# Designing a minibinder for an Ooceraea biroi circadian clock-controlled protein

The target is the circadian clock-controlled protein of Ooceraea biroi.

Target sequence: MYKLRKRSPNSVDPMLYKADLNLYSGILKYLSVLERYGDATLTYDGRILKMDVGFVFKFLQVTYNYILKMGLFDLNGRILATTKDVRSKISVMFNTTEYTLGLNKLEIQTPGRIKVILKNKNGGTDWINTAIANIIIPFLQSTITSNVQIQATNAIRMYFNEINRIIVPHKVFPGIFENQLLKCT

Starting minibinder: MPDDRIRIYFVAMPDFKSEEERQAFADEFIRENGTTDPNIAVVVLPLSEYHRMIDHLRKNGLLPPN

A model of the two together, with the target as the first chain:
């Protein structure tokens, strides 16, 4: 724990007031609103096809409930946070020997600008609302980044697992699979 | 989305003539006395704003009387 007391260069010790801010029931919305951006790159090393593609989340929204404990009382409220144009890069690999898709990497840019609106039960505490908004921005930047990373990664891998399951039955019956590939080419 | 708990230290400092001076002092104070703990936040504010905050909380029944 770090001491917050300022030393002797100040003629008066700073006054301190402690509060606890609890955030809960967070919801992230608009993960499916994507646009492709930039050039896609494709590389091949003789066995693995690798494709790198950029996406942008045009709009992301997070809501939280909060409790601010101040002395003997609690302030309750709700947080609405929005950010725009969050860039991401996805790297996909296809193993040309095994006929399997894999997610190599998903990178999410940390949101640089987050707009925060607080609504509390008692209203009229603009100073406190401003302070809370400034405090939670680093948490929101980190939490949005990690949560988008986890949710998008899981969703993509589940989708790839489903695709790979279809391809694998074709490998078990190579004659049928080879005939269908020739028809498609 | 994960839950979180943030301990907030409201630190009252002498009043400044401008917001620029206040922000510069706050930035230096946090740099010298801050923490890398993501669950701790330090808010530096003028003494007049600190008193306004406390008075507002009392008027709304959110703090005990004097």
């Amino acid at each position: 724990m770090y001491k917050l007391r300022k030393r002797s260069p100040n003629s008066v010790d700073p006054m301190l007031y402690k509060a606890d801010l609890n955030l809960y029931s967070g919801i992230l919305k608009y993960l499916s609103v994507l646009e492709r951006y930039g050039d896609a790159t494709l590389t091949y090393d003789g066995r693995i096809l690798k494709m790198d593609v950029g996406f942008v989340f045009k709009f992301l929204q997070v809501t939280y409930n909060y409790i601010l404990k101040m002395g003997l009382f609690d302030l309750n409220g709700r947080i609405l946070a929005t950010t725009k144009d969050v860039r991401s890069k996805i790297s996909v690999m296809f193993n040309t020997t095994e006929y399997t898709l894999g997610l190599n990497k998903l990178e999410i840019q940390t949101p640089g600008r987050i707009k925060v609106i607080l609504k509390n039960k008692n209203g009229g505490t603009d100073w406190i609302n401003t302070a809370i908004a400034n405090i939670i921005i680093p948490f929101l930047q980190s939490t949005i980044t990690s949560n988008v990373q986890i949710q998008a990664t899981n969703a993509i891998r589940m989708y790839f697992n489903e695709i790979n399951r279809i391809i694998v039955p074709h490998k078990v019956f190579p004659g049928i699979f080879e005939n269908q590939l020739l028809k498609c080419t | 989305m994960p839950d979180d708990r943030i301990r907030i230290y409201f630190v009252a400092m002498p009043d400044f003539k401008s917001e620029e001076e206040r922000q510069a002092f706050a930035d230096e104070f946090i740099r010298e006395n801050g923490t890398t703990d993501p669950n701790i936040a330090v808010v530096v504010l003028p003494l007049s704003e600190y008193h306004r905050m406390i008075d507002h909380l009392r008027k709304n029944g959110l703090l005990p009387p004097n």

Every structure and outcome here is a computational prediction, not a measurement.

1. Here's what D4L with N39H does to this binder: it raises predicted affinity. On the first strand, L4 keeps the aspartate's backbone hydrogen bond to target L23 but gives up target F139, which the new loop histidine now touches. Removing a charge beside these greasy residues may help, though either replacement could be responsible. This design becomes the template.

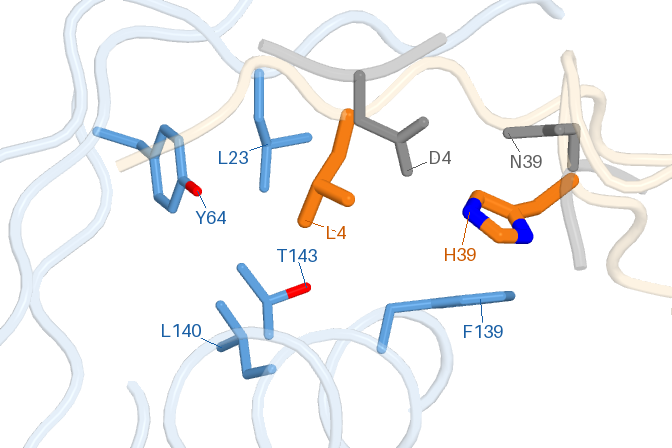
D4L and N39H by target L23, Y64 and F139, with old side chains gray, new ones orange and target residues blue. Each close-up shows one of several predicted models, with close polar atoms joined by dashes; the discussion ignores those that don't recur across predictions.

2. On this prediction, L4S with Y50R would make binding weaker. Serine keeps the backbone bond to target L23. On the second helix, Y50 lies against target M15, L16 and Y17 and hydrogen-bonds to the backbone there, whereas arginine reaches only M15. Losing that ring is a plausible cost, and the template stays.

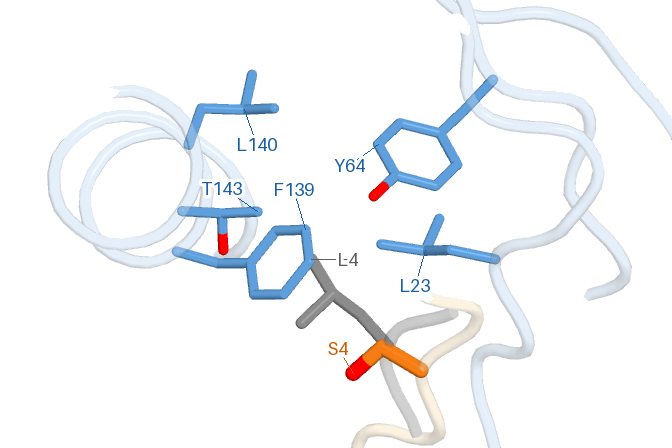
L4S with target L23, Y64 and F139.

3. Our model suggests that Y9W with M13Q hinders recognition of the target. Tryptophan meets the same target residues as tyrosine, L16 and K18, and binder position 13 has no lasting contact either way. Binder R7 loses its salt bridge to target D20, perhaps because the larger ring disturbs that face of the strand. Neither replacement is kept.

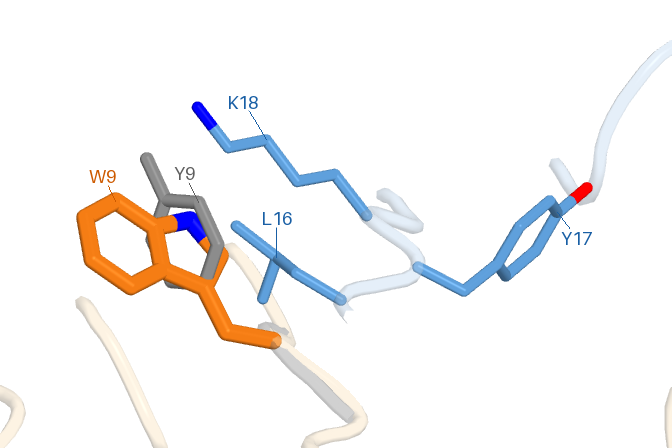
Y9W with target L16, Y17 and K18.

4. Here's what A12Q with M53F does: predicted affinity rises. Q12 retains the backbone bond to target M15 but no longer rests against it. On the second helix, M53 touches target Y17 and W127; as the binder shifts, phenylalanine settles among target L68, M70, W127, N129 and I132. A ring filling this mostly hydrophobic hollow is the likelier explanation, and both replacements join the template.

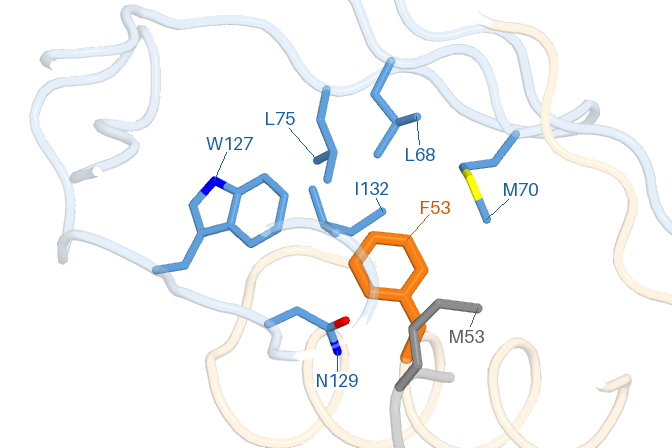
M53F among target L68, M70, W127 and I132, with the old binder laid onto the new pose.

5. On this prediction, M1S with L63I would make binding much weaker. Binder M1 nestles among target G26, I27, L28, V62, Y64, T143 and N147, while serine only grazes target Y24. The binder moves, its P2 loses a backbone hydrogen bond to target Y64, and its residue 63 trades target F73 for Y17. The methionine looks like an anchor, and the template keeps it.

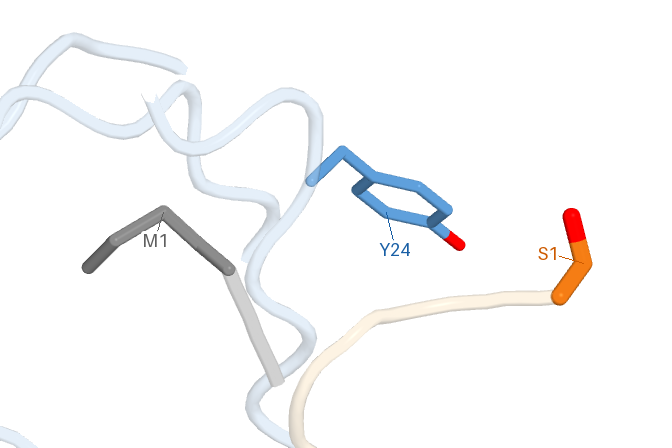
M1S near target Y24, with the old binder laid onto the new pose.

6. Our model suggests that L4E with L63F greatly hinders recognition. Glutamate holds on to target L23 and picks up F139, but loses Y64 and T143 as the pose changes. In the binder's tail, phenylalanine only brushes target F73, where leucine sits snugly. A charge at position 4 probably suits these nonpolar surroundings poorly, though the tail may also contribute. The pair is dropped.

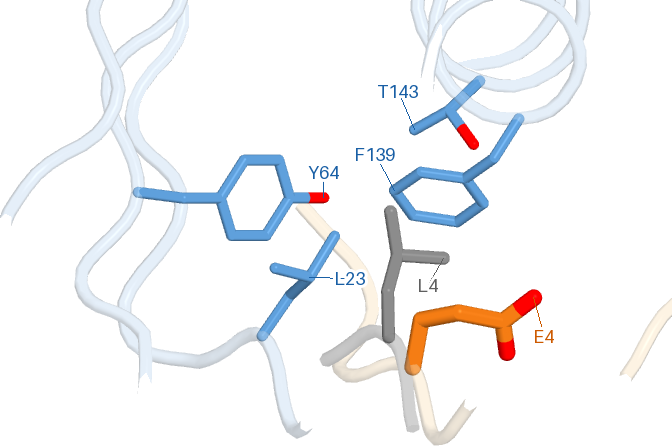
L4E with target L23, Y64, F139 and T143.

7. Here's what E19R with E49R does: it leaves predicted affinity about the same. Binder position 19, on the first helix, has no regular partner, and position 49 loses just a faint touch on target A131. Both charge reversals are probably tolerated because these side chains hardly engage the target. The template is unchanged.

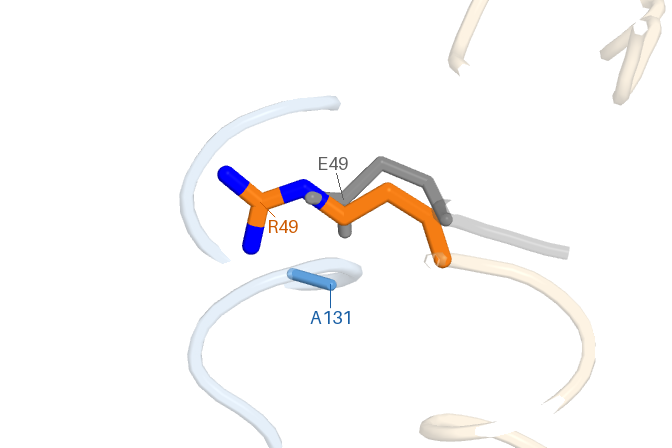
E49R near target A131.

8. On this prediction, I8L with F10V would weaken binding sharply. Both strand positions keep their backbone bonds and partners: target A19 and I135 for position 8, target Y17 for position 10. However, binder Q12, L47 and Y50 lose target M15, Y17 and M70, respectively. The phenylalanine's bulk may support this neighborhood, and both original residues stay.

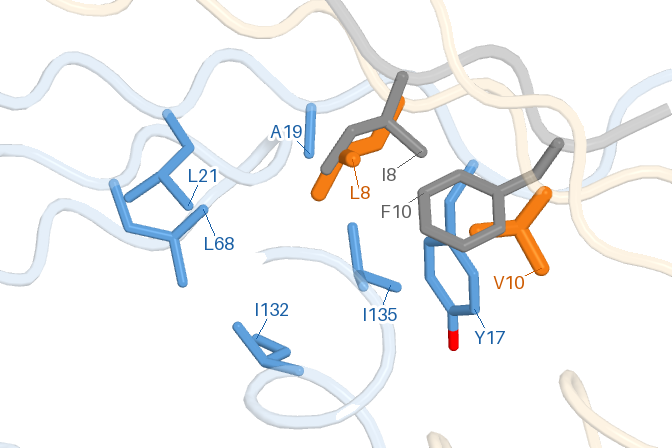
I8L and F10V with target Y17, A19, L21 and I135.

9. Our model suggests that F25W with N33Y enhances recognition. Both sit on the first helix, where W25 makes no lasting target contact and Y33, unlike asparagine, skims the target's L4, R5 and R7. Elsewhere, binder P2 gains target F139, and binder L4 and I6 gain target I136, although some other contacts lapse. Any benefit seems indirect, since the new rings themselves explain little. Both enter the template.

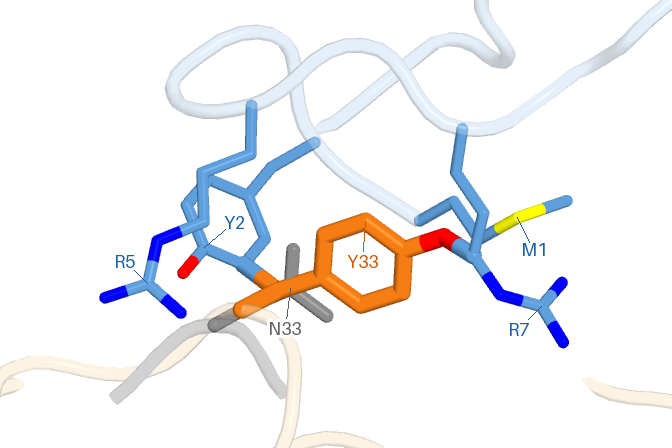
N33Y near target Y2, R5 and R7, with the old binder laid onto the new pose.

10. Here's what R5K with H56N does: predicted affinity falls steeply. Lysine, like arginine, only grazes target L21 and N22. On the second helix, H56 rests on target T125 and hydrogen-bonds to it, while asparagine moves to target W127. The binder shifts and its L4 leaves target I136 and F139. The histidine may help fix the helix in place, and the pair is set aside.

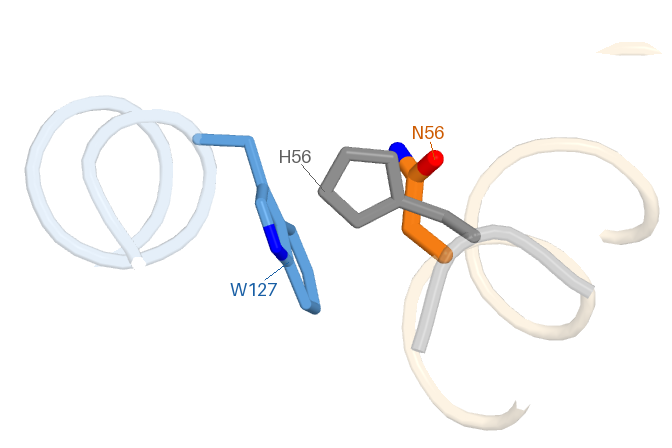
H56N beside target W127, with the old binder laid onto the new pose.

11. On this prediction, Y33W with P64A would make binding far weaker. Tryptophan presses against the target's L4, D13 and P14, and alanine reaches target L72, where proline has no firm contact. Yet the pose shifts, and binder P2 and L4 both lose target F139. New contacts at the edges may come at the expense of a better fit along the target's helix. The template stands.

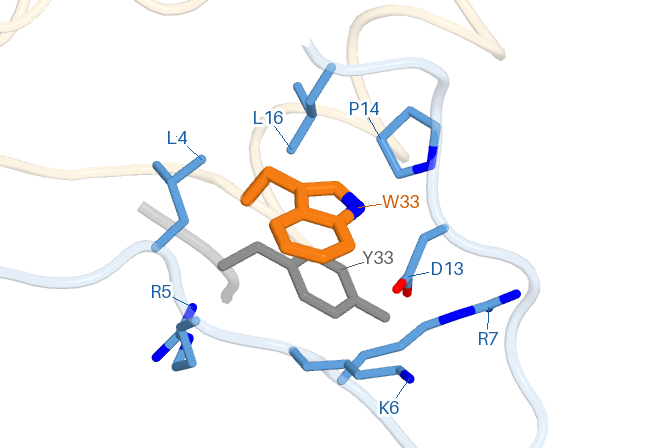
Y33W with the target's L4, D13 and P14.

12. Our model suggests that R7M with G34W strongly hinders recognition. Methionine still lies against target K18 and D20, shedding the like-charge clash with K18 but also the salt bridge to D20. Tryptophan, replacing a loop glycine with no contacts, just brushes the target's K3 and L4, and the binder moves. The lost charge pair or a stiffer loop could be the cause, and neither change carries forward.

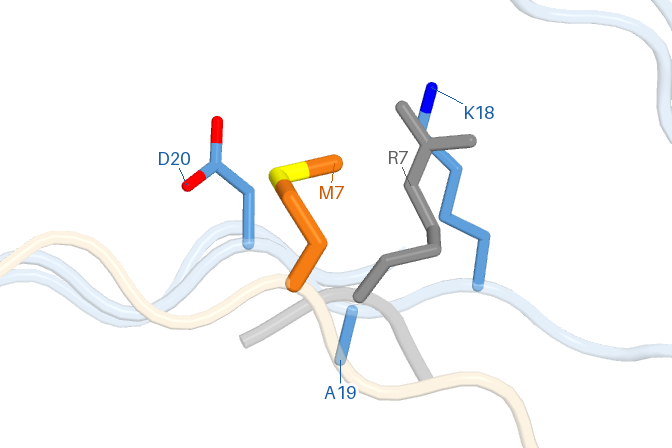
R7M with target K18, A19 and D20.

13. Here's what E32L with L63K does: it lowers predicted affinity considerably. Leucine on the first helix adds only a glancing contact with the target's R5, and lysine loosens the tail's hold on target F73. In the shifted pose, binder L4 and I6 lose target I136. As isoleucine and phenylalanine also lose that hold, position 63 may need leucine's particular shape. The template remains.

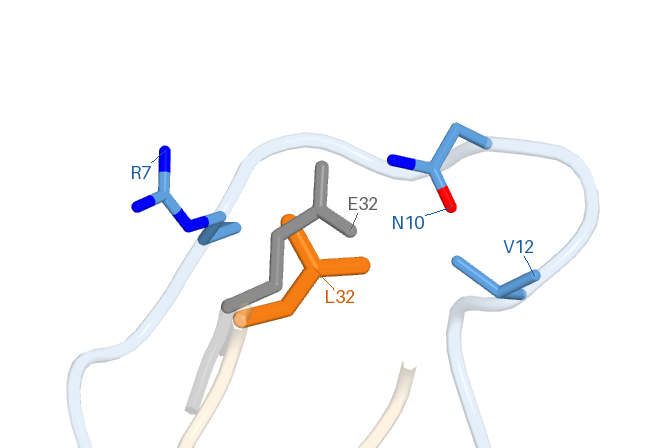
E32L near the target's R7, N10 and V12, with the old binder laid onto the new pose.

14. On this prediction, R5N with V43I would leave binding much weaker. Asparagine has the same slight contacts as arginine. On the second strand, valine meets target A131 and I135, but isoleucine keeps only I135, and binder I6 slips off target L21 and I136. The extra carbon may crowd the target's helix, although the loss of binder R5 could matter too. Both are discarded.

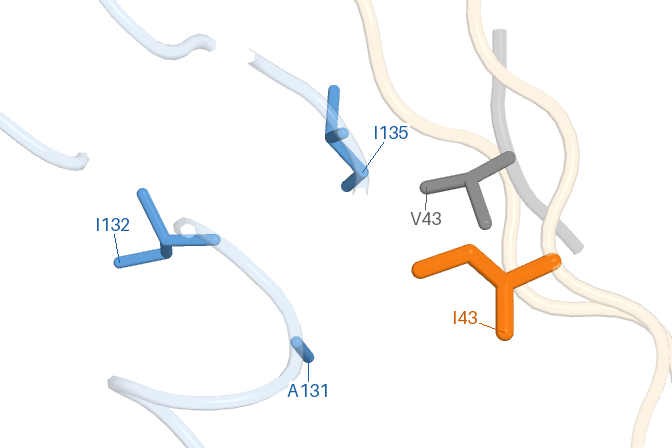
V43I with target A131, I132 and I135.

15. Our model suggests that F10I with N60T substantially hinders recognition. Isoleucine preserves the backbone bond and side-chain contact with target Y17, while threonine loses a light touch on target T125. The binder shifts and its L4 leaves target I136 and F139. As with valine, a smaller, branched residue at position 10 may be a poor stand-in for the ring. The template is retained.

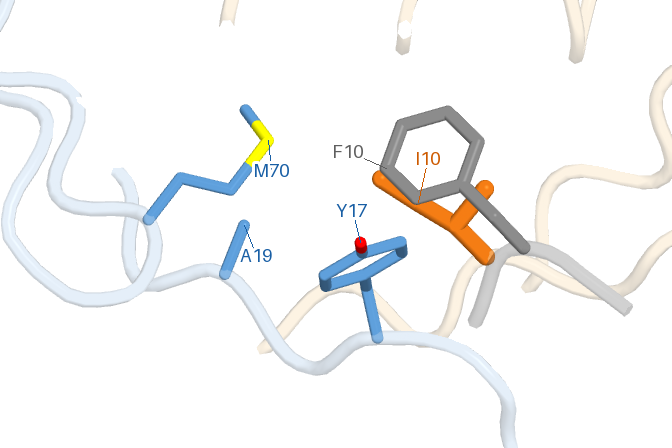
F10I with target Y17, A19 and M70.

The best design is the one from round 9, carrying D4L, A12Q, F25W, N33Y, N39H and M53F. It is predicted to bind far better than the starting design, with a confidently modelled interface.

Final sequence: MPDLRIRIYFVQMPDFKSEEERQAWADEFIREYGTTDPHIAVVVLPLSEYHRFIDHLRKNGLLPPN

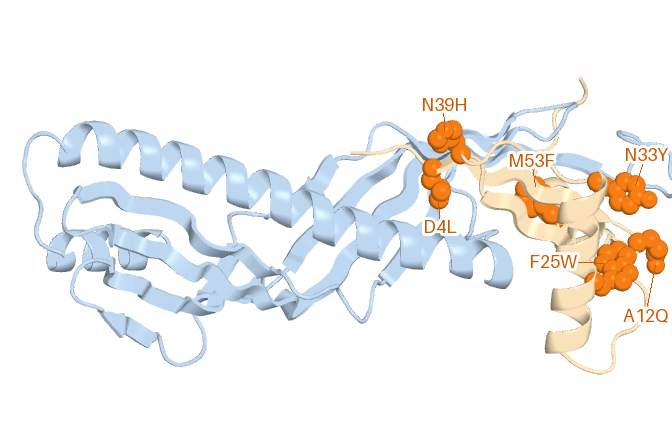
The final complex, with the target pale blue, the binder pale orange and side chains that differ from the start as orange spheres.

Replacements always come in pairs here, so preferences at single positions are inferences. The predictions favor a binder strand whose positions 4, 6, 8 and 10 pair through the backbone with target L23, L21, A19 and Y17. Its side chains should be hydrophobic: leucine at 4 and isoleucines at 6 and 8 toward target I132, I135, I136 and F139, and phenylalanine at 10. On the opposite face, they favor binder Y9, and binder R7 paired with target D20. Ahead of the strand, a long nonpolar methionine at position 1 fills the pocket by target L28, V62 and Y64.

Farther along the binder, the predictions favor a compact valine at 43, aromatic rings at 50 and 53 near target M70, histidine at 56 for target T125, and leucine at 63 against target F73. They disfavor shrinking binder M1 or F10, making position 4 polar or charged, and adding tryptophan at 9, 33 or 34. Above all, they favor keeping the strand seated against the target's helix over collecting extra contacts at the rim.